# Minibinder mutations at the surface of a single-stranded DNA-binding protein

Target, a single-stranded DNA-binding protein from Actinomycetes: MTDSITISGFVATTPRHVITEAGLKITSFRLASNQRRFDRQKNQWVDGETNWYTVSTFRQLAENTATSVKKGERVIVTGRVRIRDWTGDEKSGTSIEVEADALGHDLTWGVSIFARRIIERETRPADAQAPEQEEPAAEEQGGDAEQQPLAAAVPF

Starting design, a 90-residue helical minibinder: QDEEEEELEEAFFEFMVKLNSEAQQMLEIIDENRGASTDKLIELVSRFSRSMLRKLRKFFEKHPGLDPELVAYGKREVAMYIAKLYRSAQ

This is the structural model for those sequences.
């Protein structure tokens, strides 16, 4: 029995990756999430408040997150939520922590490049021919310029 | 002081969350109005884009201590919002 949540927002800190003495891999970061709500008078969605979360990932997900997600990117996270009180020397507060079950980029505004992660216990010389054979760079399939035009620099 | 820097970065990301939400709303408006003329949609996007750029400029002017990398990030992000809005309106 656990409280589950799905949240999305901006990765507001550089994900920090650590390995504990017991060998547990952890990657964590702060997430700034907006809670949109439907305004019936305007018949449209409007902004709510921003919620802050501390997202933690573990084990293989931690490694994948550390190599895949950077400060400023938008992500979607689903996992278990835990509310913790903390007390410091001069301050106390409440943090909302999410232990991620899964995480991915929010593709509303961008794209992501996916690669499978293969964990090999040991690479032997005879196995050096892993299927990492790079395809020749795809020949320019001229004119598929859906690789969008430049995002123009902000005109300041 | 570290607390002031942290508060500034939090304010920045709260601001970016709101800008992103506004851009999302404009995308929905464009989609709902695909029957309108392209010229009308482009005019709507143009006004919205100027407002967004003005908000971004005012935020940076109000917070001159913001990490320059976050300033650059915000400019790129808004540029992407504007570009996508124009593509959607066409």
């Amino acid at each position: 029995m656990t409280d589950s949540i799905t949240i999305s927002g901006f990765v507001a800190t550089t994900p920090r990756h650590v390995i504990t003495e017991a060998g547990l891999k952890i990657t964590s970061f702060r997430l700034a999430s907006n809670q949109r709500r439907f305004d019936r008078q305007k018949n449209q969605w409007v902004d709510g408040e921003t919620n802050w979360y501390t997202v933690s990932t573990f084990r293989q997900l931690a490694e994948n997150t550390a190599t895949s997600v950077k400060k400023g990117e938008r992500v979607i996270v689903t996992g278990r939520v835990r509310i913790r009180d903390w007390t410091g020397d001069e301050k106390s507060g409440t943090s909302i922590e999410v232990e991620a079950d899964a995480l991915g980029h929010d593709l509303t505004w961008g794209v992501s490049i996916f690669a499978r992660r293969i964990i090999e216990r040991e690479t032997r010389p005879a196995d050096a021919q892993a299927p990492e054979q790079e395809e020749p760079a795809a020949e320019e399939q001229g004119g598929d310029a859906e690789q969008q035009p430049l995002a123009a620099a902000v005109p300041f | 002081q570290d607390e002031e820097e942290e508060e500034l970065e939090e304010a920045f990301f709260e601001f970016m969350v709101k800008l992103n939400s506004e851009a999302q709303q404009m995308l929905e408006i464009i989609d709902e109005n695909r029957g309108a003329s392209t010229d009308k949609l482009i005019e709507l996007v143009s006004r919205f884009s100027r407002s967004m750029l003005r908000k971004l400029r005012k935020f940076f002017e109000k917070h001159p201590g913001l990490d320059p990398e976050l300033v650059a990030y915000g400019k790129r992000e808004v540029a992407m919002y504007i570009a996508k809005l124009y593509r959607s309106a066409q």

## The site

The target presents a strand surface carrying Phe10, Ala32 and Trp52, with Arg30, Lys71 and Arg74 nearby. Trp45 and the loop residue Trp109 offer further aromatic faces. The binder approaches mainly with helix 1, supported by helix 3. All structures and binding effects here are computed, not measured, and may be mistaken. Each step mutates the best design so far, the incumbent, and is compared with it.

## The Trp109 loop and the strand surface

Step 1 introduces Gln24Leu in helix 1, and predicted binding is improved. The glutamine only grazes target Thr108 and Trp109, whereas leucine rests against Trp109, while binder Asn20 loses contact with that ring. A nonpolar side chain probably suits the indole face better than an amide does. This design becomes the incumbent.

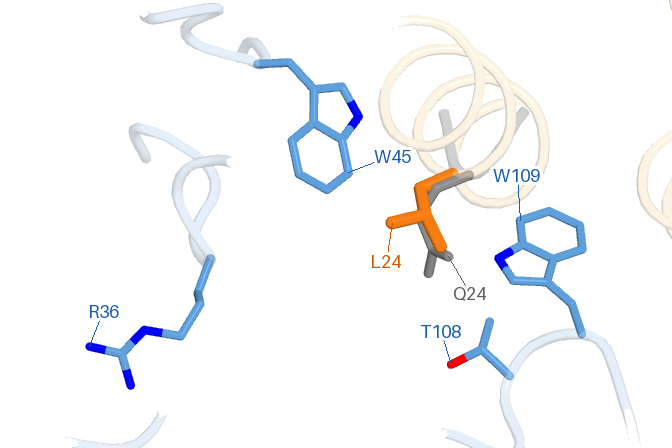
Gln24Leu near target Thr108 and Trp109, with the old side chain in gray, the new one in orange and target residues in blue. Dashes in these pictures mark polar contacts in a single prediction; a bond that most other predictions lack is treated as absent in the text.

In step 2, Tyr81Phe in helix 3 is computed to be unfavorable and is dropped. Both rings lie against target Trp109, while binder Asn20 exchanges its contact with target Arg74 for a hydrogen bond to Trp109. The contacts do not clearly explain the cost of removing the hydroxyl.

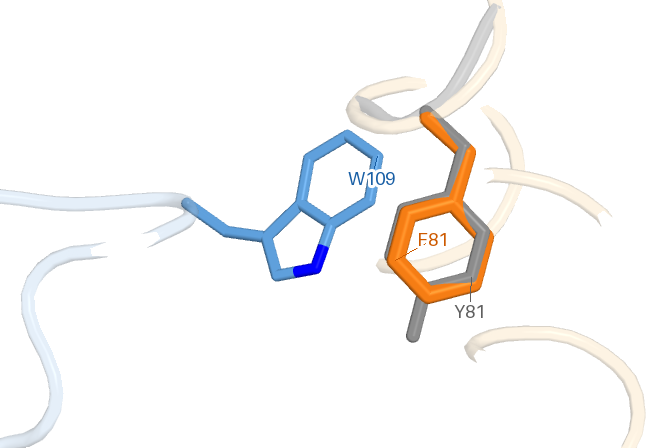
Tyr81Phe beside target Trp109.

Step 3, Val17Leu in helix 1, is predicted to diminish binding. Valine sits against target Phe10, Ala32 and Asn34; leucine keeps Phe10 and Ala32 but trades Asn34 for Ser33 and Thr50. The longer side chain may fit this spot less snugly, and valine stays.

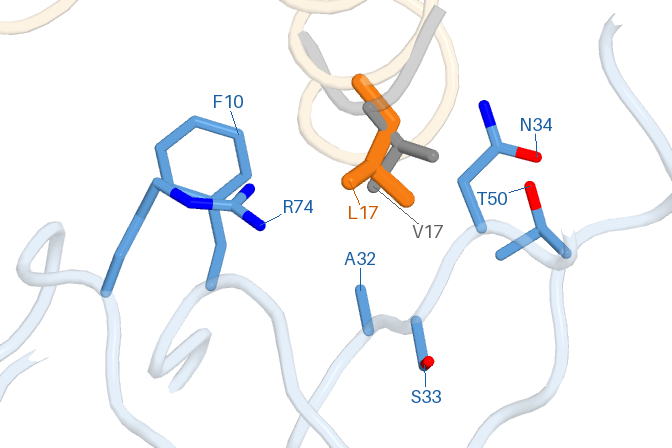
Val17Leu among target Phe10, Ala32, Ser33, Asn34 and Thr50.

Step 4 pairs Ala11Lys in helix 1 with Tyr81Phe, and predicted binding is essentially unchanged. Neither residue at position 11 engages the target consistently. Phe81 still meets target Trp109, Asn20 shifts as before, and binder Glu77 and Gln25 gain a salt bridge to target Arg74 and a hydrogen bond to the Trp45 backbone, respectively. Lys11 may indirectly offset the cost of Phe81, but neither is retained.

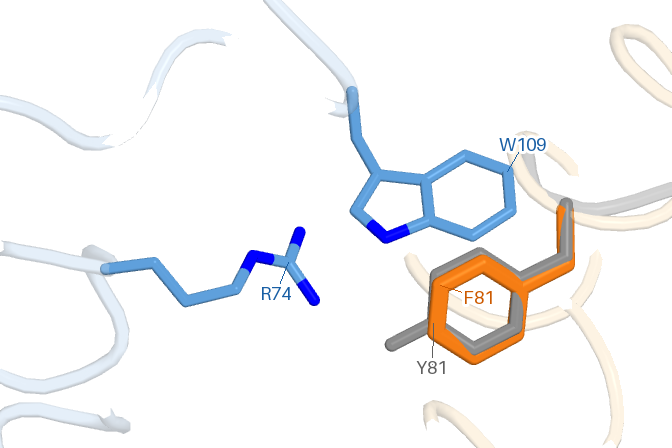
Tyr81Phe with target Arg74 and Trp109.

## Around Trp52 and Phe10

With Glu14Thr in helix 1, Leu44Tyr in helix 2 and Tyr81Phe in step 5, the modelled interface deteriorates sharply. Glu14 lies against target Thr50 and Trp52 and hydrogen-bonds to the latter; the shorter threonine reaches only Thr50. Position 44 stays clear of the target, and Phe81 touches target Arg74 as well as Trp109. Losing Trp52 is a plausible cause, though it is not isolated. The incumbent stands.

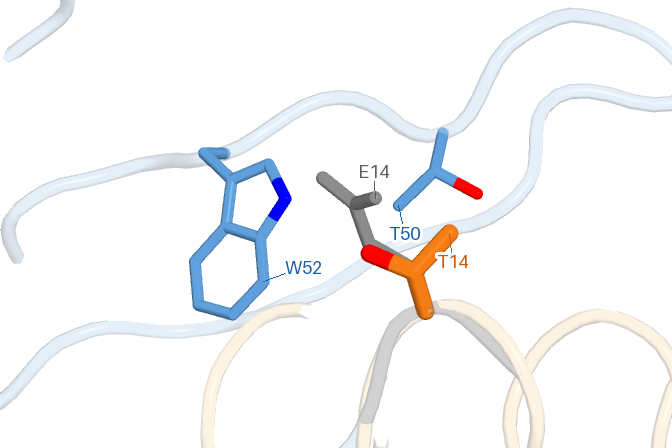
Glu14Thr beside target Thr50 and Trp52.

Step 6 combines Phe13Tyr and Gln25Phe, both in helix 1, and is predicted to be strongly deleterious. In the incumbent, Phe13 nestles among target Phe10, Ala12, Lys71 and Gly72, and Gln25 leans on target Trp45. The variant cannot be placed reliably and is discarded. A hydroxyl may be hard to accommodate at position 13, but Phe25 could also be responsible.

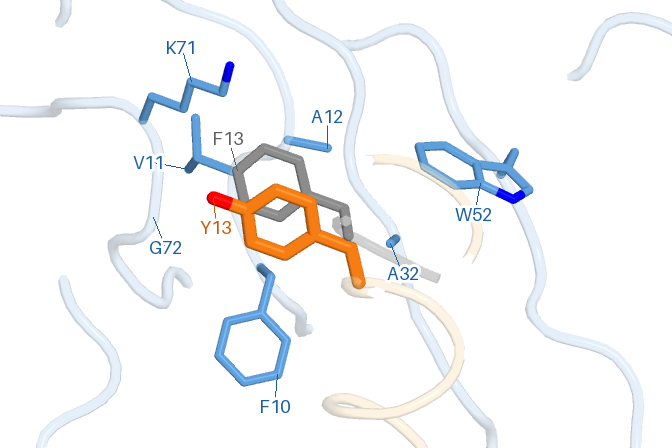
Phe13Tyr among target Phe10, Ala12, Lys71 and Gly72.

Glu14Tyr alone, in step 7, greatly reduces predicted binding. No dependable binding geometry emerges, so Glu14 stays. The bulky ring probably cannot reproduce the glutamate's fit against target Thr50 and its hydrogen bond to Trp52, an inference consistent with the threonine result.

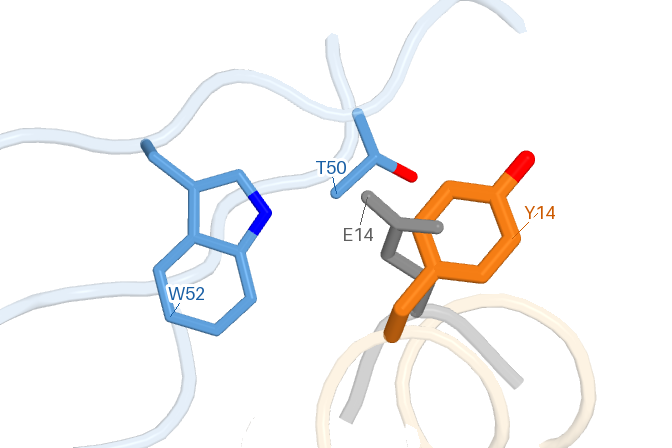
Glu14Tyr beside target Thr50 and Trp52.

Step 8 brings Phe13Leu and Met16Val in helix 1 together with Tyr73Pro in helix 3, and is computed to be highly unfavorable. All three original residues contact target Phe10, and Tyr73 also hydrogen-bonds to the backbone of target Gly72. The variant's placement is uncertain, and it is rejected. Smaller side chains may leave Phe10 poorly covered, and proline may distort helix 3.

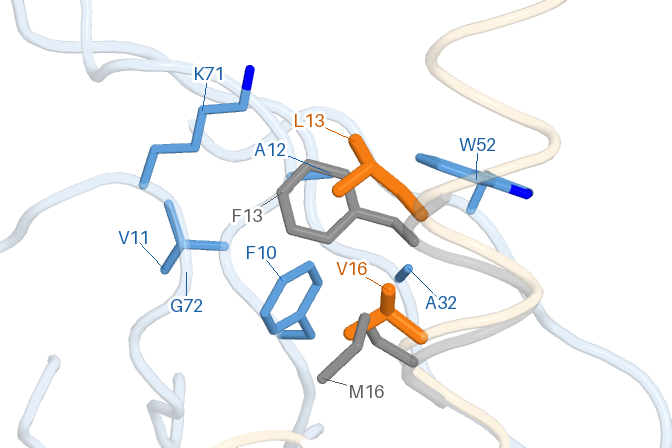
Phe13Leu and Met16Val near target Phe10, Ala12, Trp52 and Lys71.

## The Trp45 and Trp109 edges

In step 9, Gln25Glu with Lys84Arg in helix 3 is predicted to be neutral. Glu25 only brushes target Arg36 and Trp45, loosening the glutamine's contact with that ring. Arg84 keeps the lysine's contact with target Trp109 and adds a hydrogen bond to the Thr108 backbone. The effects may be small or may cancel, and neither mutation is adopted.

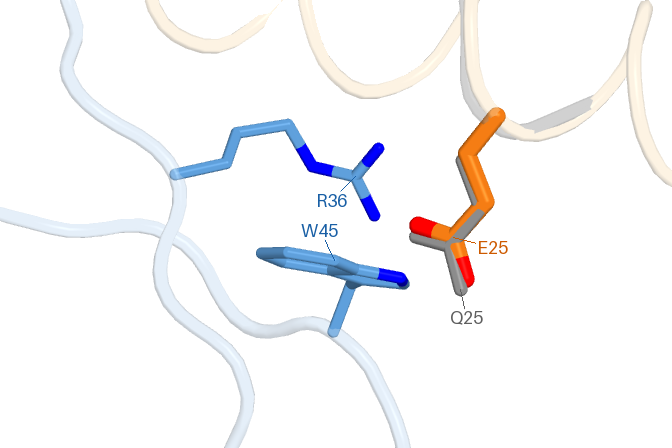
Gln25Glu near target Arg36 and Trp45.

Step 10, Gln25Asn, also leaves predicted binding about unchanged. Asparagine still touches target Trp45 and adds hydrogen bonds to its backbone and to Arg36. Binder Ser21 and Glu28 gain contacts with target Arg36 and Trp45, respectively. Hydrogen bonds at an edge may gain little over those made with water, and Gln25 remains.

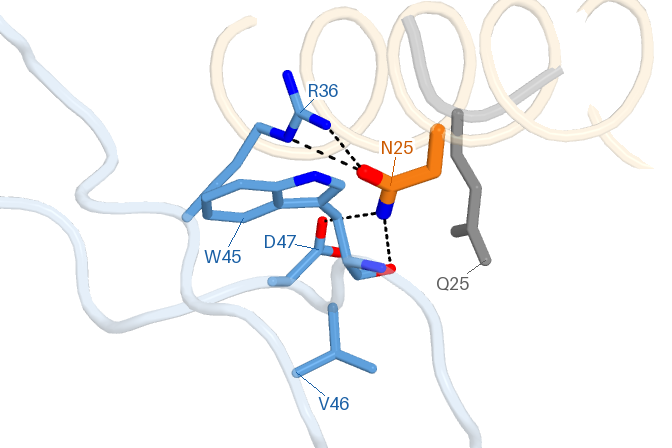
Gln25Asn with target Arg36, Trp45 and Asp47.

Step 11 makes Lys18Arg in helix 1 and Lys84His, and the modelled interface improves. Position 18 has no persistent partner on the target before or after, while histidine, like lysine, lies against target Trp109. An imidazole may pair well with the indole, but the contacts do not show which mutation helps. Both enter the incumbent.

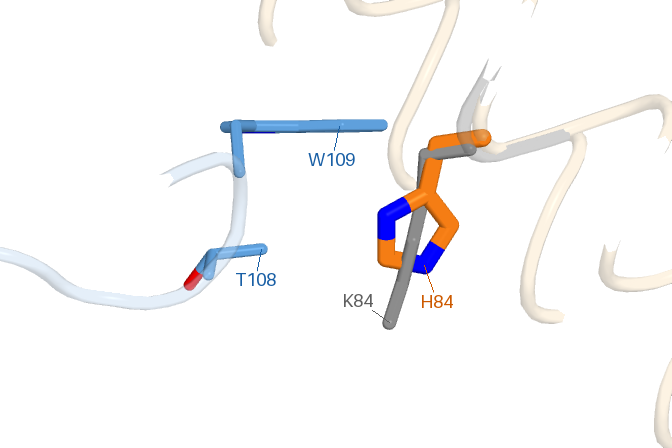
Lys84His beside target Thr108 and Trp109.

## Helices 1 and 3 across the site

Step 12 applies Phe13Ile, Asn20Gly and Gln25Leu, all in helix 1, and predicted binding falls steeply. In the incumbent, Phe13 fills its pocket beside target Phe10 and Trp52, Asn20 touches target Phe10 and Arg74, and Gln25 hydrogen-bonds to target Asp47. The variant finds no credible placement and is set aside. Reduced cover for Phe10 and a more flexible helix are possible causes.

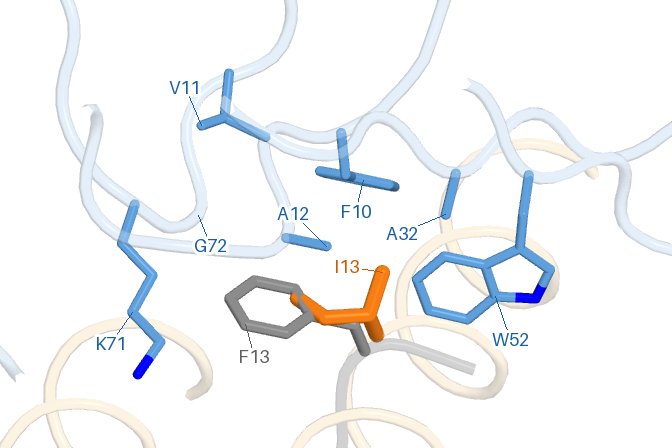
Phe13Ile among target Phe10, Ala12, Trp52, Lys71 and Gly72.

In step 13, Leu24Ile with Leu70Asn in helix 3 is computed to be very unfavorable. The original leucines contact target Trp109 and Lys71, respectively, whereas the variant's position cannot be trusted. Isoleucine branches closer to the backbone and asparagine removes nonpolar surface, so either might disturb the fit. Both leucines stay.

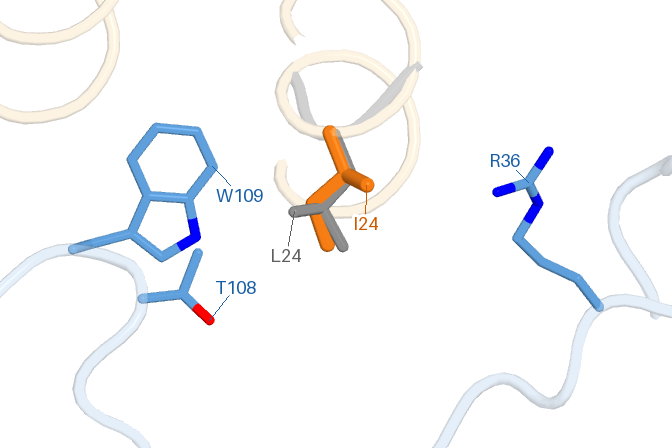
Leu24Ile near target Arg36, Thr108 and Trp109.

Step 14 changes helix 1 with Glu10Asp, Met16Tyr and Val17Glu, and is predicted to diminish binding severely. Binder Glu10 normally forms a salt bridge with target Arg30 and touches Trp52, while Met16 and Val17 cover target Phe10. No reliable complex results, and the incumbent holds. Aspartate may be too short, tyrosine too bulky, or glutamate too costly to bury beside target Phe10 and Ala32.

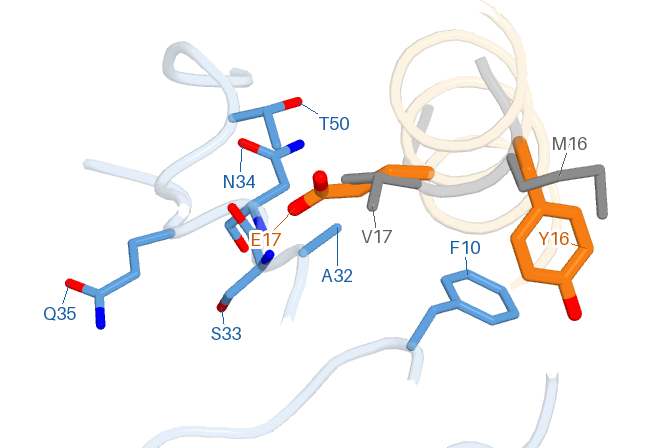
Val17Glu and Met16Tyr near target Phe10, Ala32 and Asn34.

Step 15 combines Glu7Ala and Ser21Gly in helix 1 with Tyr73Ile, and is predicted to boost binding substantially. Position 7 remains out of regular contact. Gly21 gives up the serine's hydrogen bond to target Asp47 and only skims Asn34, Arg36 and Asp47. Ile73 loses the tyrosine's hydrogen bond to the target Gly72 backbone but lies against both Lys71 and Gly72. Binder Glu69 gains a salt bridge to target Lys71, and binder Glu77 reaches target Phe10. Smaller side chains may let the helices settle closer, although no single mutation can be credited. All three are carried forward.

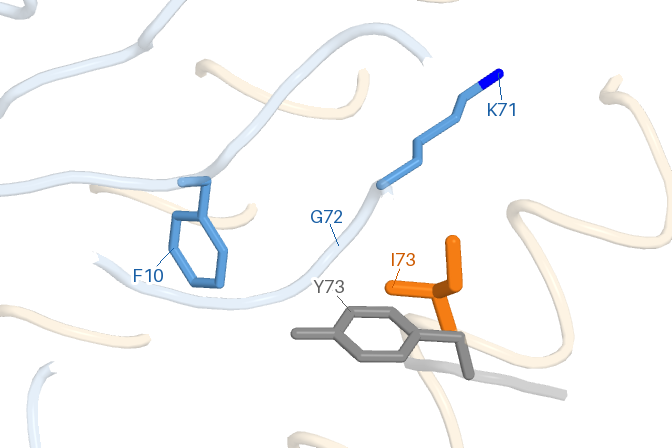
Tyr73Ile with target Phe10, Lys71 and Gly72.

With Val17Tyr and Glu28Trp in helix 1 and Tyr81Trp in step 16, the modelled interface deteriorates markedly. Tyr17 keeps the valine's contacts, extends to target Ser33 and Arg36, and hydrogen-bonds with Arg36 and the Asn34 backbone. Trp28 leaves target Trp45 for Phe38 and Asn43. Trp81 adds target Phe10 to its Trp109 contact, while binder Glu77 loses Phe10. Despite the added contacts, the larger rings may crowd the interface, and none is kept.

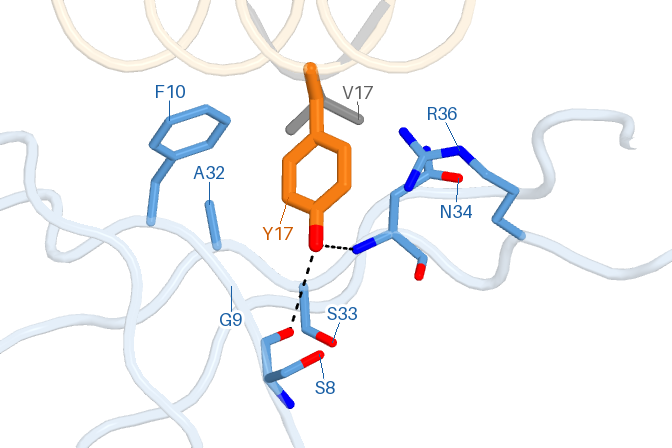
Val17Tyr among target Phe10, Ala32, Ser33, Asn34 and Arg36.

## What the target wants

The best design comes from step 15 and carries Glu7Ala, Lys18Arg, Ser21Gly, Gln24Leu, Tyr73Ile and Lys84His. Its interface is modelled with confidence, and its predicted binding is much improved over the start.

Final design: QDEEEEALEEAFFEFMVRLNGEALQMLEIIDENRGASTDKLIELVSRFSRSMLRKLRKFFEKHPGLDPELVAIGKREVAMYIAHLYRSAQ

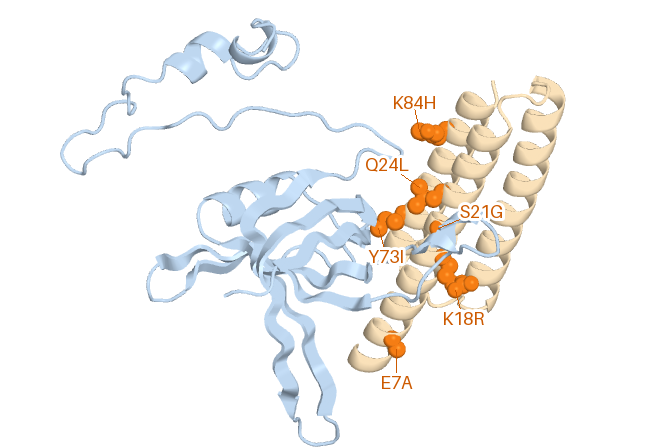
The final complex, with the target in pale blue, the binder in pale orange and side chains that differ from the start as orange spheres.

The predictions favor a closely fitted nonpolar center, with binder Phe13, Met16 and a compact Val17 around target Phe10. Every variant replacing Phe13 fares much worse in the models, though each carries other mutations. Around this center, they favor binder Glu14 hydrogen-bonding to target Trp52, and retain glutamates at 9, 10 and 69 facing target Lys71 and Arg30. At target Trp109 they favor Leu24 and Tyr81, with His84 supported only alongside Arg18. Gly21 and Ile73 are likewise favored as part of a group that includes Ala7, while position 25 tolerates several polar side chains.

The predictions argue against enlarging Val17, replacing Glu14 with threonine or tyrosine, and removing the Tyr81 hydroxyl on its own. Extra hydrogen bonds or larger rings do not by themselves improve predicted binding, which appears to depend more on shape complementarity.